Designing a nanobody against an ArsR family regulator

The target is an ArsR family transcriptional regulator from Pseudonocardiaceae, or possibly one domain of it. The binder is a 115-residue nanobody, and both chains are numbered sequentially as shown, with no antibody numbering scheme.

Target: METDELGRLLFGRPCRLKLALWILDHPQRRFYQSEPPSDVIAQSAVGVELRRLASLGMLTESSGKERRRIYYDRTDSSLWSIIEAARRSLER

Starting nanobody: EVQLVESGGGLVQAGESLRLSCAASGSLSSMNTYGWYRQPPGKQREGVAAIYSDDNAAYAESVKGRFAISKANAKNTVYLQMNSLRPEDTAVYYCKVTKDVRRYWGQGTQVTVSS

Co-folded model of the target and the binder:
Amino acid sequence: METDELGRLLFGRPCRLKLALWILDHPQRRFYQSEPPSDVIAQSAVGVELRRLASLGMLTESSGKERRRIYYDRTDSSLWSIIEAARRSLER
Amino acid sequence: EVQLVESGGGLVQAGESLRLSCAASGSLSSMNTYGWYRQPPGKQREGVAAIYSDDNAAYAESVKGRFAISKANAKNTVYLQMNSLRPEDTAVYYCKVTKDVRRYWGQGTQVTVSS
């Protein structure tokens, strides 16, 4: 099964799995909203999808009036284990 | 299938520099993400740096400003320039390539920084 098909069937959109995996692989817990590259997720979708993960408690959002970027921090949510399980299924 | 070979590790004194290389071969795409990870003695593997398909790079806080990741796409090679090394940088350093979601790891290269 291909990555995009698993993402579509299990999570509703291919970009959801790709984005979550990109976040897990990021060297820091913190990243800015436009940081994911376009082959992971289109910039027109990234804001909405990151807010979905934040609503699940998987990310926390931070931003300041003086900053030009919105930042997110990956949390220790147990829901991240679902993303790892999906990766393991594809690596088999 | 992707194969990775790290090189450039060694023993150095604090304040010195090392450059790690990782040559990737096999079935690669233009959308690979490369990364460096390290496992300090008695600790879990931790991320050090990543370089993405758009050449944007990200670093762990502990190495920002001292380490630089780069790649040579024509050679399928990724580098980690490590400057101002400290004893706490002592670790086995692993190269990683992510192709799609699949992660491929090298065997690791030892970096030891003496005080």

The site on the target includes helical residues such as Trp22, Asp25, Glu84, Arg87 and Glu91, the strand residue Tyr32, and loop residues such as His26, Pro27, Pro37 and Asp39. The nanobody's CDR2 meets the region from Trp22 to Asp39, while CDR3 reaches Asp25 and the helix near the target's C-terminus. All the structures and effects described here are computed, with predicted complexes judged at their binding interface, and none is measured.

1. The first design makes the replacement Y52R in CDR2, where the binder's Tyr52 packs against the target's Trp22. Predicted affinity decreases, and the complex can no longer be modelled with confidence. A flexible, charged arginine is probably a poor substitute for a ring beside tryptophan.

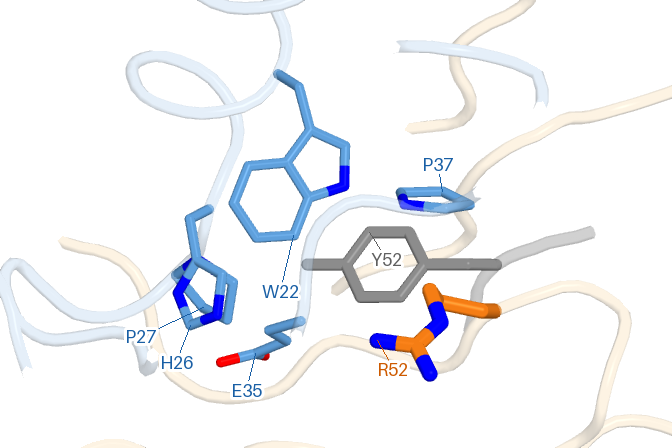
Y52R near Trp22, His26 and Pro27, with the old side chain in gray, the new one in orange and target residues in blue. Dashes in these pictures mark polar contacts in a single prediction; the text counts only contacts that most of the models share.

2. R103W changes a CDR3 arginine that forms salt bridges with the target's Glu84 and Glu91 and lies against Arg87, despite their like charges. The replacement is predicted to be harmful, leaving the binding pose uncertain. Tryptophan offers a broad surface but no charge to pair with the glutamates.

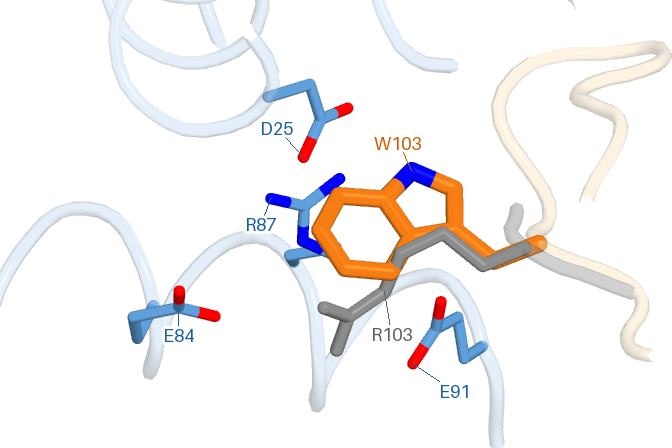
R103W, laid onto the earlier design's pose, with the target's Glu84, Arg87 and Glu91.

3. Y52G removes the side chain that rests on the target's Trp22. Predicted affinity is lower, and no reliable pose emerges. Losing the ring's packing surface is the likely cause.

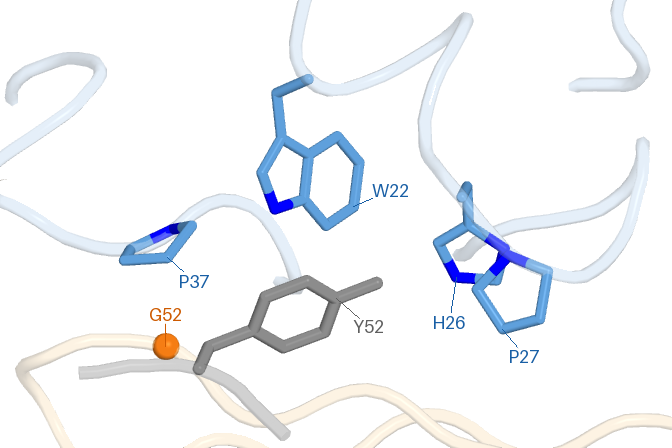
Y52G with the target's Trp22, His26 and Pro27.

4. In CDR2, Ser53 hydrogen-bonds to the target's Asp39. S53K is predicted to diminish binding, and the nanobody's placement becomes doubtful. Lysine could in principle pair with aspartate, but it may be too long for a spot that serine already reaches.

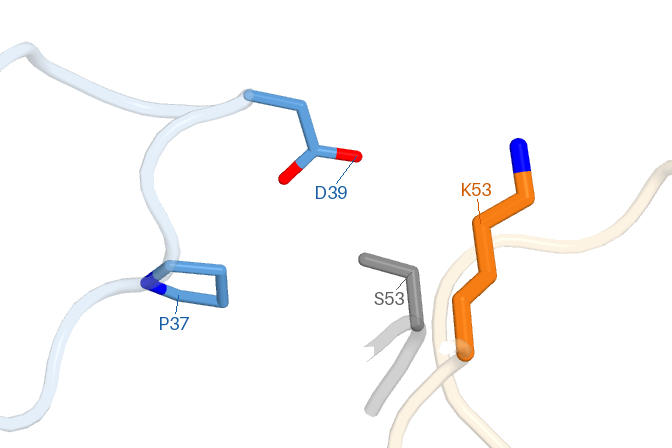
S53K beside the target's Pro37 and Asp39.

5. R103P puts proline in place of the arginine that bridges the target's Glu84 and Glu91. Predicted affinity decreases, without a dependable model of the complex. Proline cannot make salt bridges, and it may also distort the end of CDR3.

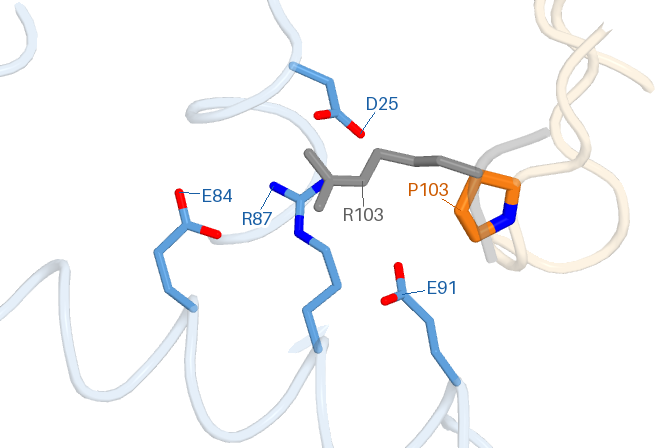
R103P with the target's Glu84, Arg87 and Glu91.

6. S53Y trades the serine bonded to the target's Asp39 for tyrosine. This is predicted to be harmful, and the pose is unresolved. The hydroxyl survives, but at the far end of a bulky ring, probably out of position for the same bond.

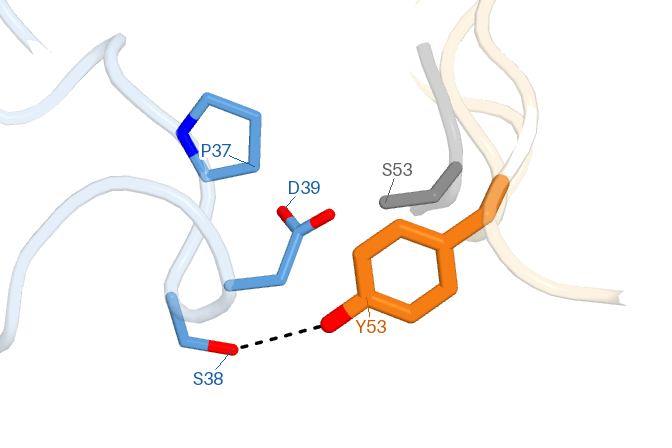
S53Y near the target's Pro37, Ser38 and Asp39.

7. R102K alters a CDR3 arginine that hydrogen-bonds to the backbone of the target's Leu90 and packs against Glu91. Predicted affinity increases, and this becomes the best design so far. Lys102 gives up the hydrogen bond and lies against both Leu90 and Glu91, so its slimmer side chain may fit the end of the helix better.

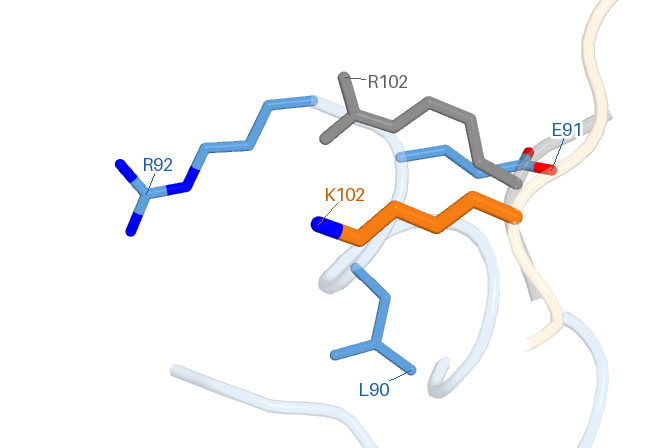
R102K with the target's Leu90, Glu91 and Arg92.

8. With Lys102 carried forward, D54G removes a CDR2 side chain that only grazes the target's Pro37. Predicted affinity is much lower, and the pose cannot be trusted. So faint a contact does not explain the loss, though aspartate may help shape the loop.

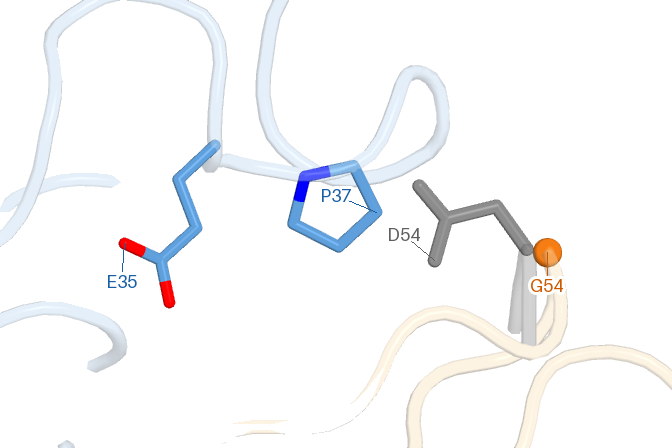
D54G near the target's Glu35 and Pro37.

9. D54M puts a longer, nonpolar side chain at that light contact with the target's Pro37. It is predicted to diminish binding sharply, with no convincing pose. Since glycine and methionine both fare poorly, aspartate's short, charged side chain may matter in a way the contacts do not reveal.

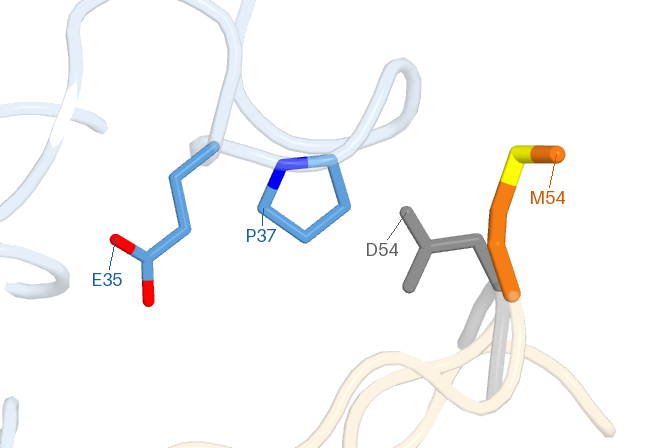
D54M near the target's Glu35 and Pro37.

10. Y52R returns, now alongside Lys102, again replacing the ring against the target's Trp22. Predicted affinity falls far below that of the best design so far, and the pose is uncertain. The change in CDR3 apparently cannot make up for the missing ring.

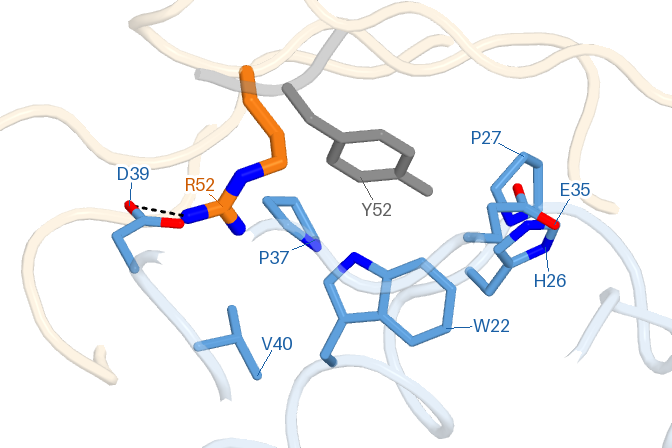
Y52R in the Lys102 design, with the target's Trp22, His26, Pro27 and Glu35.

11. R103E reverses the charge at position 103. In the best design so far, this arginine lies against the target's Arg87 and holds Glu91 through a salt bridge and a backbone hydrogen bond. The replacement is predicted to be very harmful, and the complex is poorly defined. Any attraction to Arg87 is probably outweighed by repulsion from the nearby acidic residues.

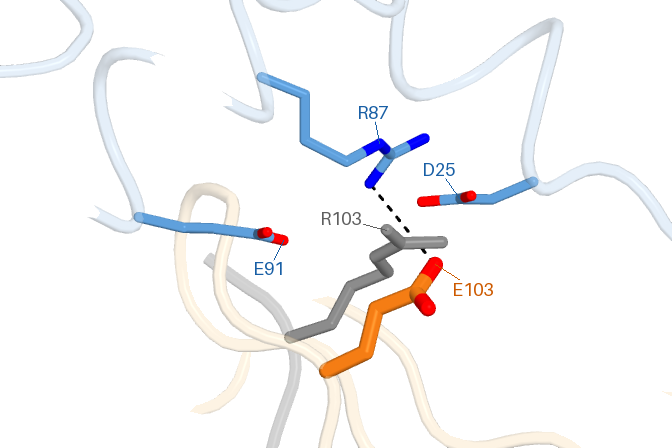
R103E with the target's Asp25, Arg87 and Glu91.

12. N56A removes the CDR2 amide that hydrogen-bonds to the target's Tyr32. Predicted affinity decreases steeply, and no clear binding pose remains. Alanine's methyl group cannot make that bond, which may help hold CDR2 in place.

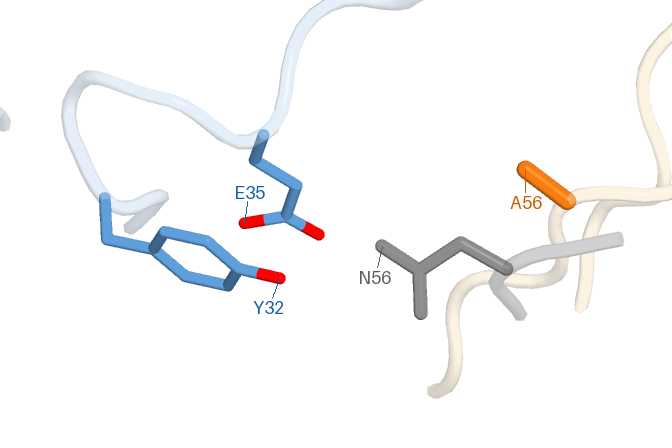
N56A beside the target's Tyr32 and Glu35.

13. Y52F takes only the hydroxyl off the ring that meets the target's Trp22. It is predicted to boost binding and joins Lys102 in the best design so far. Phe52 contacts His26 as well as Trp22. Elsewhere, the binder's Asp54 settles against Pro37, and Arg103 regains its salt bridge to Glu84. The ring seems to be what counts, and it may sit more snugly without the hydroxyl.

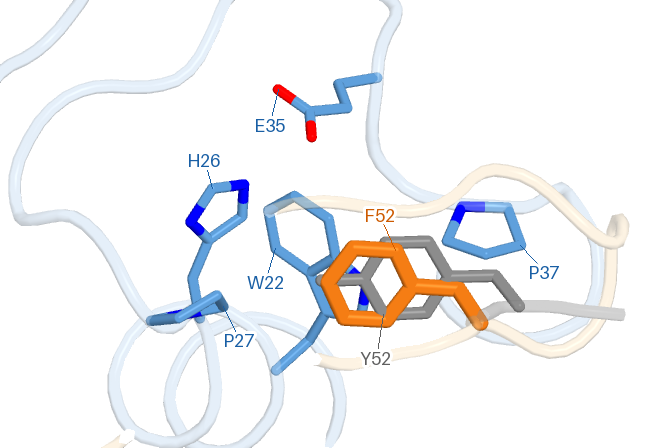
Y52F with the target's Trp22, His26 and Pro27.

14. R103K keeps the positive charge of the arginine that pairs with the target's Glu84 and Glu91. Predicted affinity is far lower. Lys103 still lies against the like-charged Arg87 and keeps the backbone hydrogen bond to Glu91, but the salt bridges disappear. Charge alone seems insufficient without arginine's reach and broad guanidinium group.

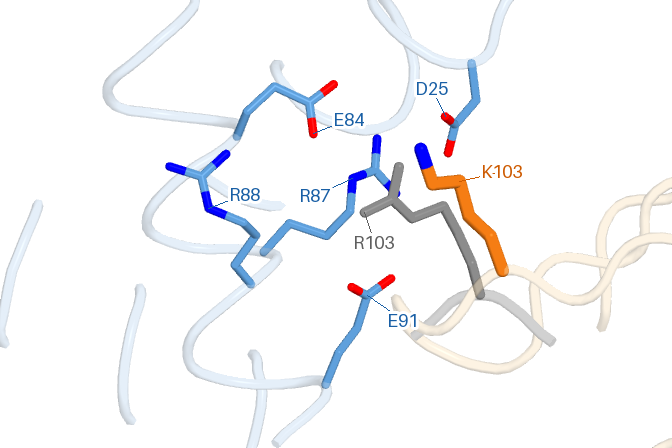
R103K with the target's Glu84, Arg87 and Glu91.

15. S53L swaps the hydroxyl bonded to the target's Asp39 for a branched hydrocarbon. Predicted affinity decreases greatly, and the nanobody has no well-supported placement. Together with lysine and tyrosine, this suggests that the position needs a small hydrogen-bond donor.

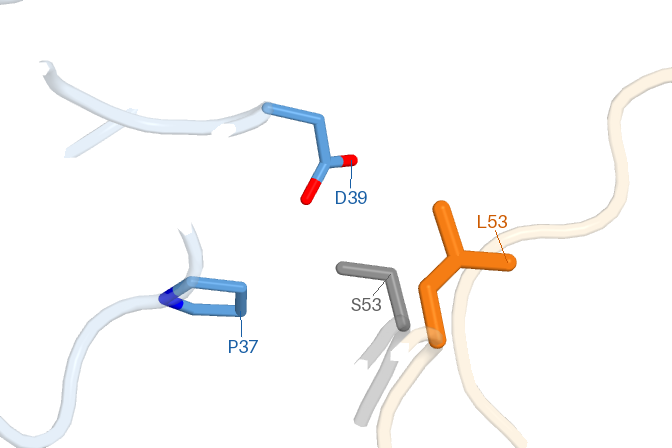
S53L beside the target's Pro37 and Asp39.

16. K102M removes the charge from the lysine, which in the best design so far packs against the target's Glu91. The replacement is predicted to be harmless but brings no gain, so lysine stays. Met102 also lies against Glu91, suggesting that a slender chain matters more here than charge. Elsewhere, the binder's Tyr37 and Gly47 pick up contacts with Pro27 and Gln28, respectively, while Ala58 leaves His26 and Pro27, and Val101 leaves Leu21.

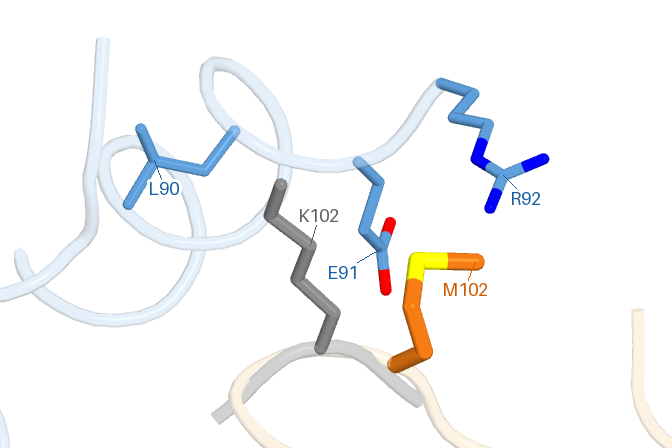
K102M with the target's Leu90, Glu91 and Arg92.

17. V101G removes a CDR3 side chain that packs against the target's Thr3 and Leu21. Predicted affinity is higher, making this the best design so far. Gly101 only brushes Thr3, Leu21, Arg87 and Glu91, so its own contacts do not account for the gain. Glycine may relieve crowding or let the loop bend more comfortably.

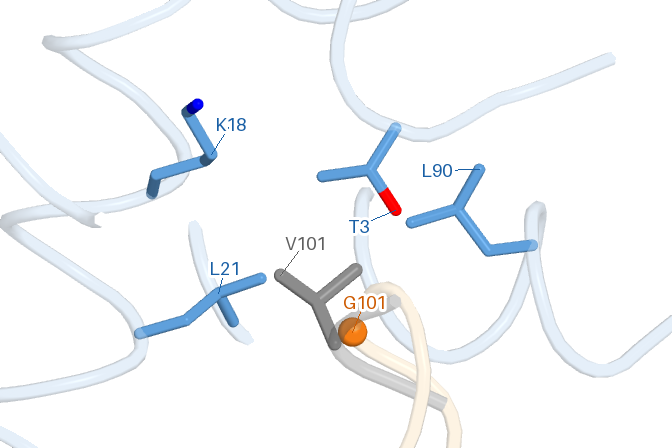
V101G with the target's Thr3, Lys18, Leu21 and Leu90.

18. T98P changes a CDR3 threonine that hydrogen-bonds to the target's Asp25 in the Gly101 design. It is predicted to diminish binding severely. Pro98 makes no consistent contact with the target, and the binder's Arg103 loses its salt bridge to Glu84. Proline lacks the hydroxyl and probably reshapes the loop as well.

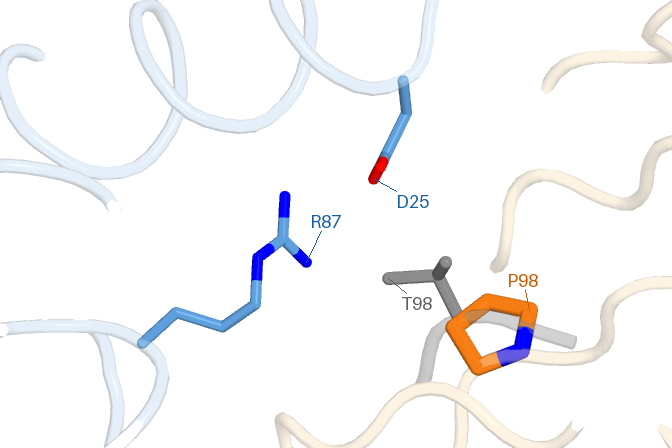
T98P with the target's Asp25 and Arg87.

The best design overall is design 17, which carries Y52F, V101G and R102K. Its predicted affinity is far higher than that of the starting nanobody, and its interface is modelled with confidence.

Final nanobody: EVQLVESGGGLVQAGESLRLSCAASGSLSSMNTYGWYRQPPGKQREGVAAIFSDDNAAYAESVKGRFAISKANAKNTVYLQMNSLRPEDTAVYYCKVTKDGKRYWGQGTQVTVSS

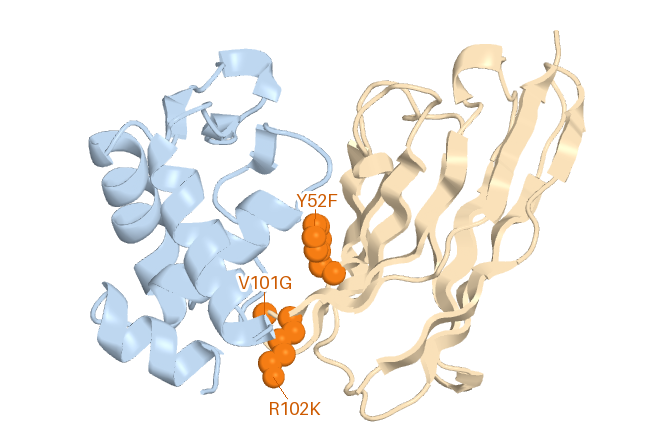
The whole final complex, with the target in pale blue, the binder in pale orange and the side chains that differ from the start as orange spheres.

For this target, the predictions favor a CDR2 with an aromatic ring at position 52, preferably phenylalanine, against the target's Trp22 and His26. They also favor short polar neighbors: Ser53 for the target's Asp39, Asn56 for Tyr32, and Asp54 beside Pro37, although the role of Asp54 is less clear.

In CDR3, they favor arginine at 103 to pair with the target's Glu84 and Glu91, and threonine at 98 to bond with Asp25. The binder's Lys96 also pairs with Asp25, though it is never varied. Glycine is preferred to valine at 101, and a slender lysine or methionine suits 102.

The changes predicted to be harmful, and so best avoided, are losing the ring at 52, adding bulk at 53, putting glycine or methionine at 54, removing the amide at 56, placing proline at 98, and replacing Arg103, even with lysine.